The target was a MarR family protein from Gammaproteobacteria.

Target sequence: MSLDRSLMSLQRVLSQAWNRADGDDRYEVLSSNEFDYLLCVYLAEKGSDPDSAEHDDSSHLSALAAEMQVQKSSASVMVNKLEKRGLIERVTCRFDARAQHILLTERGRELFLRTRESVYSTLASSIAERLEPDEYRTLEQILDKVCADQ

Starting binder sequence: NKSKEEEKKKEEKEYERFKKRAKKLIDKMKKLEKDGDEKEVEEVLKEAEEFFKEMKEEVEKGNVDPLAVLRLRNRVYTELIELLLEVERRKRQ

Structure prediction before any mutation:
């Protein structure tokens, strides 16, 4: 089996995991594209050093658009949608009054983490059941290497 | 301006106080993820609620930088949700 065929199969598995999560009526629906935006916001928050006096642009709209590899206008549309849903909030930048930091709200954070659990943690557990522990660790390392700086 | 410098020092002192409490609370939540019982989880939830209330009060008084405190609150809240998700997993097993 070639790698490109394996990647297509993995994509089907991930899509099915999203379909299962979407069918769970106990939770508010979050699309995979919305999740990707919330993930970028989440990671920017975790990467910020609260001890640093230096200005950190990583939570600004322009940084989000760059990370998502989309036009700033496309990112602005999605950010407005997520803000209307109460999943993100804008906070005025102390160092540049024209800029705003984009942060997860309490509701957005809970929805993001529960969706991550429902889709990715569940899928990771299913994969772990099929693999020996050493194979699982090797898979993690290979995926980390392949996805780095993406 | 001396008044502005004294206000900045007060903000930094209050922020450091919150940062220390946040770290202790996060460490406690991480320990409870491994082997905390329901009573211990309930106690840390009350501690977190009280901590969030105090942070909100100091932000409203203007004693701390709202963004810096919000980032600390978000880190504590993230660990709280992680703990609750782990409790839910235990109940399913």
């Amino acid at each position: 089996m070639s790698l490109d065929r394996s990647l297509m199969s993995l994509q089907r598995v991930l899509s099915q995991a999203w379909n299962r999560a979407d069918g769970d009526d106990r939770y508010e629906v979050l699309s995979s594209n919305e999740f990707d935006y919330l993930l970028c916001v989440y990671l920017a928050e975790k990467g910020s050093d609260p001890d640093s006096a230096e200005h950190d642009d990583s939570s600004h709209l322009s940084a989000l658009a760059a990370e998502m590899q989309v036009q700033k206008s496309s990112a602005s549309v999605m950010v407005n949608k997520l803000e209307k849903r109460g999943l993100i909030e804008r906070v005025t930048c102390r160092f540049d009054a024209r800029a705003q930091h984009i942060l997860l709200t309490e509701r957005g954070r809970e929805l993001f983490l529960r969706t991550r659990e429902s889709v990715y943690s569940t899928l990771a557990s299913s994969i772990a059941e099929r693999l020996e522990p050493d194979e699982y660790r090797t898979l993690e390392q290979i995926l980390d290497k392949v996805c780095a700086d993406q | 301006n001396k008044s502005k410098e004294e206000e900045k020092k007060k903000e930094e002192k209050e922020y450091e106080r919150f940062k220390k409490r946040a770290k202790k609370l996060i460490d406690k939540m991480k320990k409870l993820e491994k082997d905390g019982d329901e009573k211990e989880v309930e106690e840390v939830l009350k501690e977190a609620e009280e901590f969030f209330k105090e942070m909100k009060e100091e932000v409203e008084k203007g004693n701390v930088d709202p963004l810096a405190v919000l980032r600390l609150r978000n880190r504590v809240y993230t660990e709280l949700i992680e703990l609750l998700l782990e409790v839910e997993r235990r109940k399913r097993q």

All structures and outcomes described here were computed, with each design assessed at its predicted interface, and none was measured.

## Round 1: positions 8 and 15

According to the prediction, mutating the binder's lysine 8 to glutamate and tyrosine 15 to phenylalanine weakened binding relative to the reference, the best design so far. Both positions lay in helix 1. Lys8 had made no stable contact, while Tyr15 had hydrogen-bonded to the backbone of target Pro50. Phenylalanine lacks the hydroxyl for that bond, but the variant could not be placed reliably, and neither mutation could be singled out.

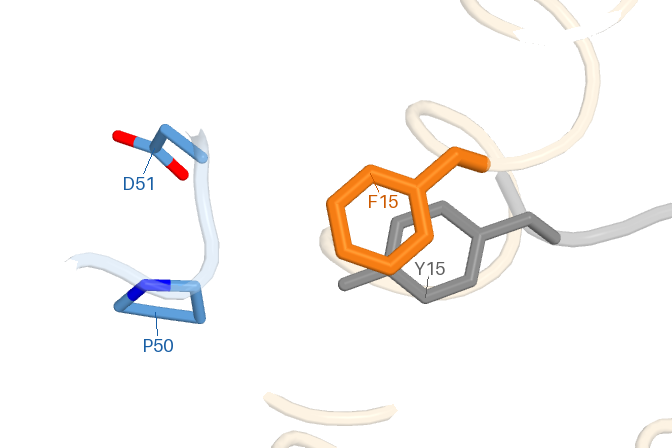
Tyrosine 15 to phenylalanine near target Pro50 and Asp51, with the old side chain in gray, the new one in orange and target residues in blue. These views use one predicted model apiece and draw its polar contacts as dashes; some don't hold up in repeat predictions, and the text doesn't count them.

## Round 2: positions 81 and 88

Isoleucine 81 to valine and glutamate 88 to proline were examined in helix 3. Predicted binding was greatly diminished, and the pose was uncertain. Ile81 had packed against target Arg109, Glu110 and Leu113, and Glu88 had formed a salt bridge with target Arg114. Valine has less reach, while proline removes the charge and may have distorted the helix.

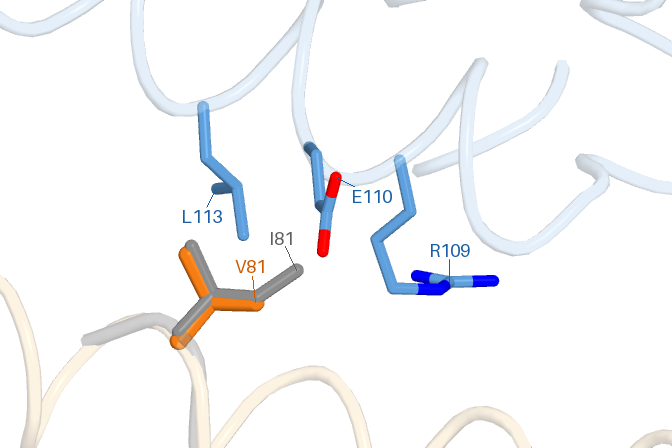
Isoleucine 81 to valine beside target Arg109, Glu110 and Leu113.

## Round 3: position 78

Threonine 78 to aspartate amounted to a neutral change in predicted binding and was not kept. In helix 3, Thr78 had packed against target Tyr42 and hydrogen-bonded to target Arg109. Aspartate instead formed salt bridges with the target's Lys46 and Arg109, which perhaps just offset the lost packing.

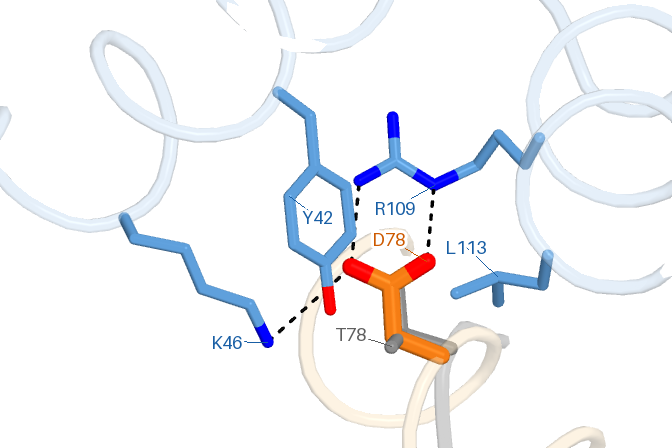
Threonine 78 to aspartate among target Tyr42, Lys46, Arg109 and Leu113.

## Round 4: positions 15 and 85

With tyrosine 15 changed to glutamate and leucine 85 to threonine, the target was predicted to be engaged less well than by the reference. No dependable pose emerged. Leu85, in helix 3, had rested on target Leu113, Arg114 and Glu117, and threonine offers less nonpolar surface. Glutamate at position 15 may also have been repelled by the target's nearby Asp51.

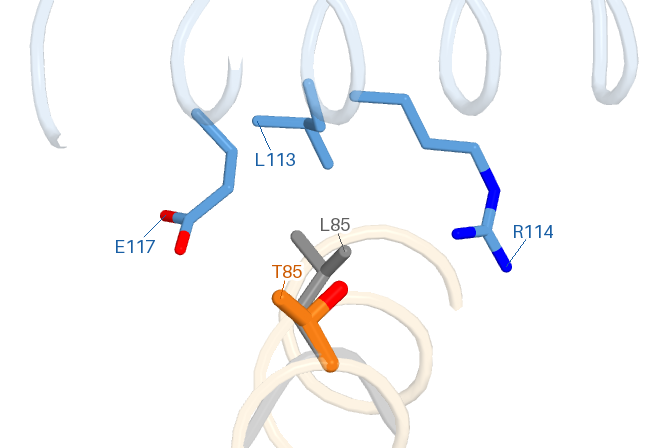
Leucine 85 to threonine near target Leu113, Arg114 and Glu117, with the variant laid onto the earlier pose.

## Round 5: positions 74 and 75

For predicted binding, asparagine 74 to glutamate together with arginine 75 to isoleucine was strongly detrimental. In helix 3, Asn74 had lain against target Arg109, while Arg75 had packed on target Pro50 and hydrogen-bonded to the backbone of target Ser48. Isoleucine's side chain cannot form that bond, and the pair added net negative charge near target Glu45. Either might have mattered, but the pose was too uncertain to tell.

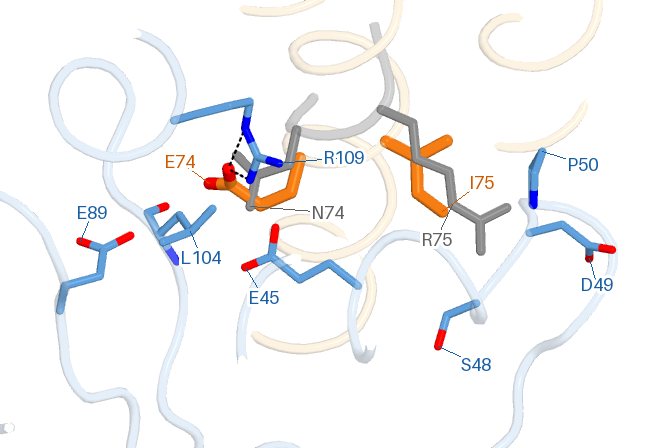
Asparagine 74 to glutamate and arginine 75 to isoleucine near target Glu45, Ser48, Pro50 and Arg109.

## Round 6: position 89

The arginine 89 to lysine variant was predicted to bind worse than the reference. Arg89, late in helix 3, had formed a salt bridge with target Glu117. Lysine kept the charge but gave no reliable pose, suggesting that arginine's longer reach or broader hydrogen-bonding group mattered.

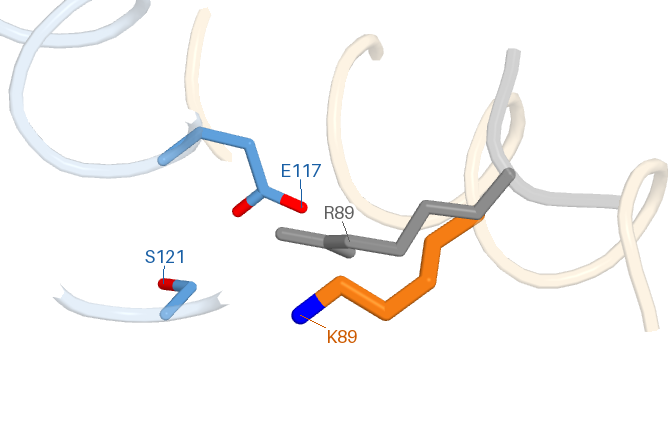
Arginine 89 to lysine near target Glu117 and Ser121.

## Round 7: positions 67 and 77

Leucine 67 to tyrosine and tyrosine 77 to leucine were examined in helix 3. The pair enhanced predicted binding, and the variant became the reference. Leu67 had packed against the target's strand residues Val91 and His101; tyrosine packed against His101 and Leu103 and hydrogen-bonded to target Ser59. Leu77 kept its predecessor's contact with target Glu106 and also reached Arg109.

Elsewhere, binder Arg71 gained hydrogen bonds to target Ser48 and the Asp49 backbone, binder Arg73 switched from target Glu106 to Glu89, and binder Arg75 lost its backbone bond. The gain could not be assigned to either mutation alone.

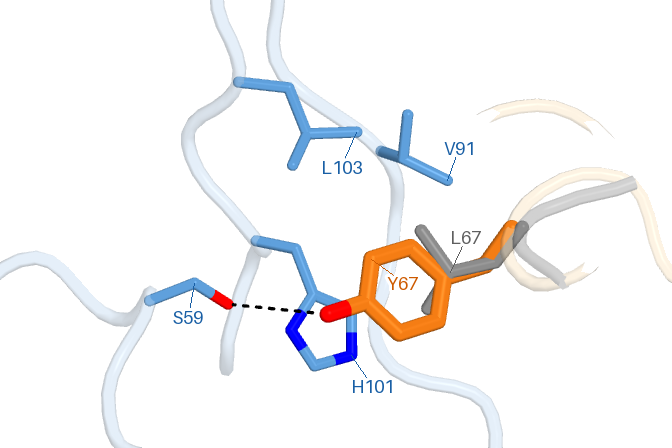
Leucine 67 to tyrosine among target Ser59, Val91, His101 and Leu103.

## Round 8: positions 19 and 74

Lysine 19 to histidine with asparagine 74 to methionine amounted to a large predicted setback, leaving the pose unresolved. Lys19, in helix 1, had formed a salt bridge with target Asp51, and in this reference Asn74 hydrogen-bonded to target Glu45 and Arg109. Histidine is shorter than lysine and mostly uncharged, and methionine is nonpolar, so both sets of polar contacts were probably compromised.

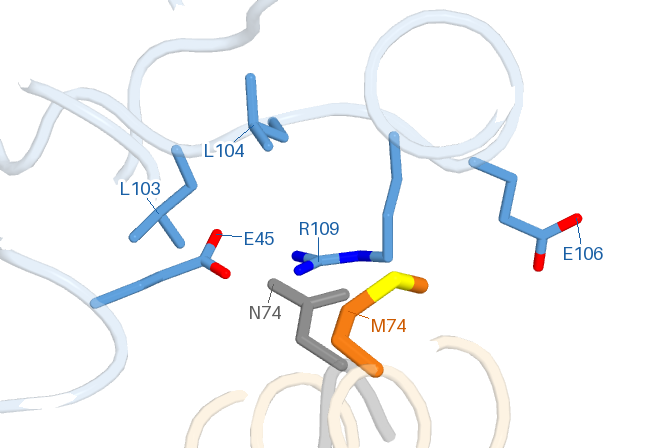
Asparagine 74 to methionine near target Glu45, Leu103, Glu106 and Arg109.

## Round 9: positions 74 and 82

With asparagine 74 changed to tryptophan and glutamate 82 to aspartate, modelled engagement of the target was far worse, and no trustworthy pose was found. Tryptophan may have been too bulky for the site between target Glu45 and Arg109. Aspartate may have been too short to keep the salt bridge from Glu82, in helix 3, to target Arg116.

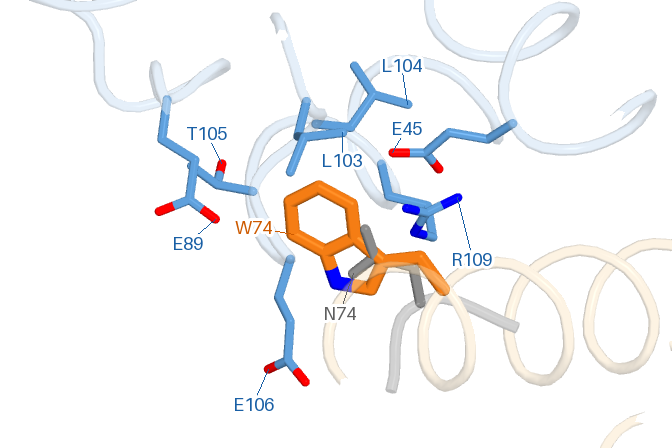
Asparagine 74 to tryptophan near target Glu45, Leu104, Glu106 and Arg109.

## Round 10: positions 67 and 71

As far as predicted binding went, tyrosine 67 to arginine with arginine 71 to glutamine was detrimental. The pair removed the ring that had lain on target His101 and Leu103 and shortened the helix 3 side chain bonded to target Ser48 and Asp49. Without a well-defined pose, the relative cost of each remained unknown.

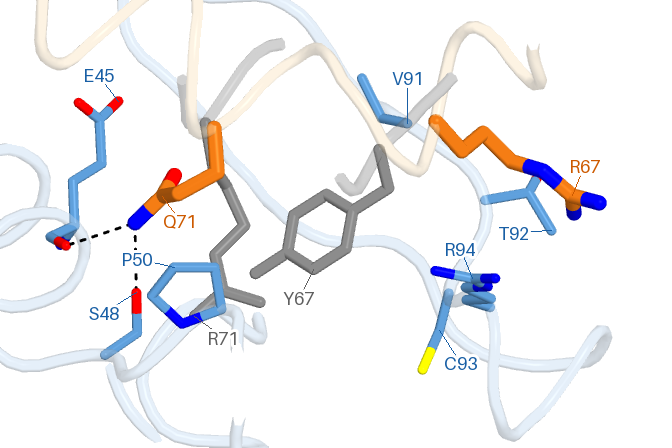
Tyrosine 67 to arginine and arginine 71 to glutamine near target Ser48, Pro50, Val91 and Arg94.

## Round 11: position 85

According to the prediction, the leucine 85 to isoleucine variant bound better, and it became the reference. Leucine had by now been touching only target Leu113 and Arg114, whereas isoleucine also reached Glu117. Its branching probably fitted better against the target leucine and the aliphatic stems of the charged residues. Binder Arg73 also returned to target Glu106, and binder Arg75 recovered its bond to the target's Ser48 backbone.

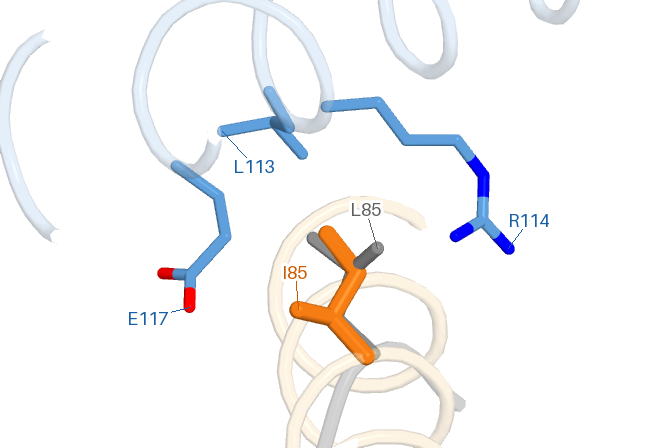
Leucine 85 to isoleucine against target Leu113, Arg114 and Glu117.

## Round 12: positions 67 and 78

Tyrosine 67 to histidine and threonine 78 to tryptophan were examined together, and they diminished predicted binding. His67 retained only target Val91, losing Ser59, His101 and Leu103. Trp78 packed broadly, including against the target's Tyr42, Leu104, Phe112 and Leu113, and hydrogen-bonded to Glu45. However, the pose shifted, and binder Arg71 and Arg73 lost their bonds to target Ser48 and Glu106, respectively. The added packing apparently did not offset these losses.

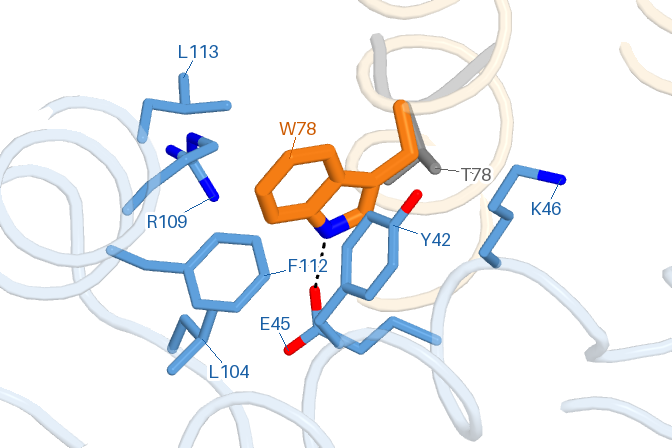
Threonine 78 to tryptophan among target Tyr42, Glu45, Arg109 and Phe112, with the old binder laid onto the new pose.

## Round 13: positions 68 and 77

Alanine 68 to phenylalanine with leucine 77 to arginine amounted to a predicted setback. In helix 3, Ala68 had made no lasting contact, whereas Phe68 reached target Ala53, Glu54 and His55. Arg77 kept leucine's packing and added a salt bridge with target Glu106. Binder Tyr67 lost target Val91, and binder Arg71 lost its bond to target Ser48, but the contacts did not clearly explain the decline.

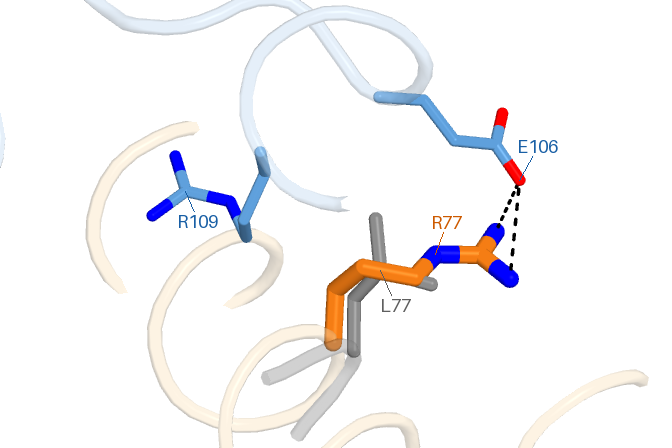
Leucine 77 to arginine beside target Glu106 and Arg109.

## Round 14: positions 15 and 71

With tyrosine 15 changed to phenylalanine and arginine 71 to leucine, the target was predicted to be engaged better, and both mutations entered the reference. Tyr15 had by then only grazed target Pro50 and Asp51, whereas Phe15 packed on Pro50. Leu71 gave up arginine's hydrogen bond to target Ser48 and salt bridge with Asp56, and packed on Ser48 and Pro50.

Nonpolar cover for this loop proline plausibly outweighed the lost bonds. Phe15 had also appeared in round 1, so its effect may have depended on the accompanying mutations.

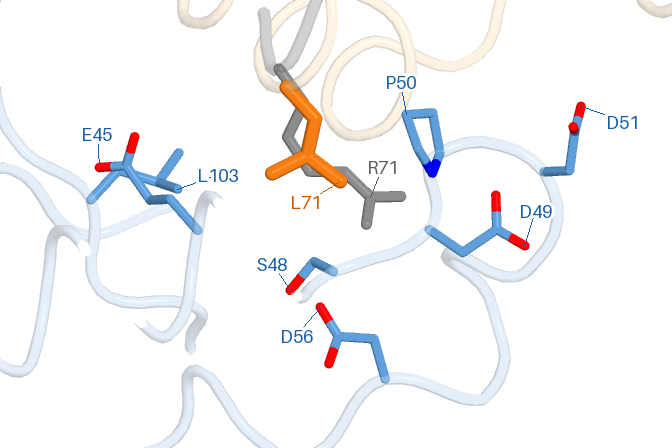
Arginine 71 to leucine near target Ser48, Pro50 and Asp56.

## Round 15: position 78

For predicted binding, threonine 78 to aspartate was detrimental on this reference, although it had been neutral in round 3. Asp78 kept threonine's contact with target Tyr42 and formed a salt bridge with Arg109, but this time none with Lys46. That pairing may have been insufficient to repay the partial burial of a charge.

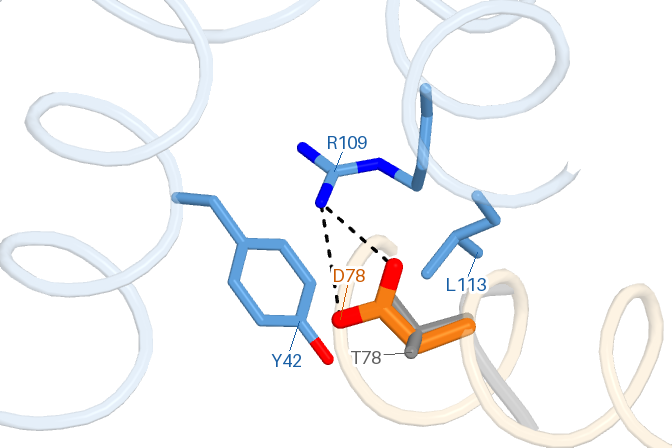
Threonine 78 to aspartate beside target Tyr42, Arg109 and Leu113.

## Round 16: positions 49 and 66

The variant with glutamate 49 changed to tyrosine and proline 66 to lysine was predicted to bind better and became the reference. Neither original residue had made a persistent contact. Tyr49, in helix 2, packed against and hydrogen-bonded to target Glu106, while Lys66, early in helix 3, packed on target Val91. Binder Tyr67 lost its bond to target Ser59 but now bonded to Asp56. The wider interface probably helped, though the two contributions were not separated.

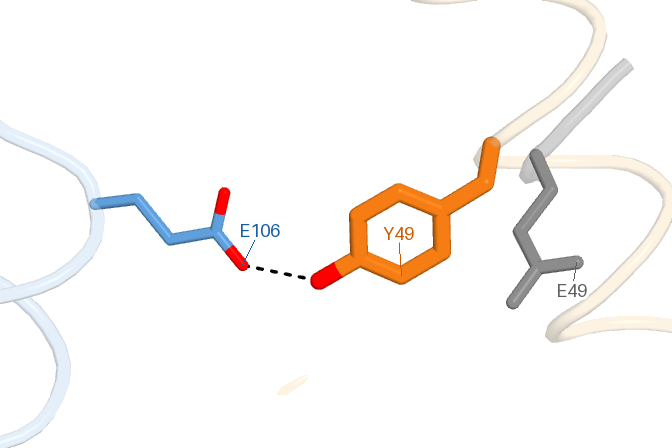
Glutamate 49 to tyrosine beside target Glu106.

## Final design and target preferences

The round 16 design was the best overall, with a confidently modelled interface and far better predicted binding than the start. It carried Phe15, Tyr49, Lys66, Tyr67, Leu71, Leu77 and Ile85.

Final binder sequence: NKSKEEEKKKEEKEFERFKKRAKKLIDKMKKLEKDGDEKEVEEVLKEAYEFFKEMKEEVEKGNVDKYAVLLLRNRVLTELIELLIEVERRKRQ

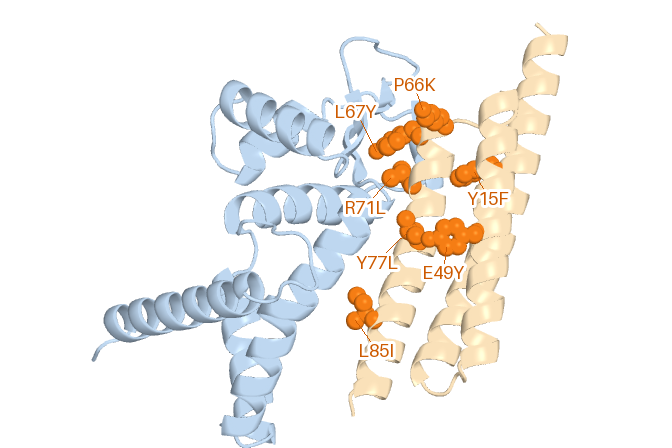
The final complex, with the target in pale blue, the binder in pale orange and side chains that differ from the start as orange spheres.

The predictions favored an interface carried by binder helix 3, with nonpolar side chains at 77, 81 and 85 along the target helix spanning Glu106 to Glu117. Only isoleucine 85 was shown to help in isolation. In combination, they favored Phe15 and Leu71 on target Pro50, Tyr67 on His101 and Leu103, Lys66 on Val91, and Tyr49 on Glu106.

Compact, neutral, polar residues were preferred at 74 and 78, beside target Arg109, although Asn74 was only ever replaced alongside another mutation. The best design also kept Arg75 for the target backbone at Ser48, and salt bridges from binder Lys19, Glu82, Glu88 and Arg89 to target Asp51, Arg116, Arg114 and Glu117, respectively.

The predictions argued against lysine at 89 and gave no support for aspartate at 78. From paired mutations, they more tentatively argued against bulk at 68, 74 or 78, proline at 88, shorter side chains at 19, 81 or 82, threonine at 85, and replacing Tyr67.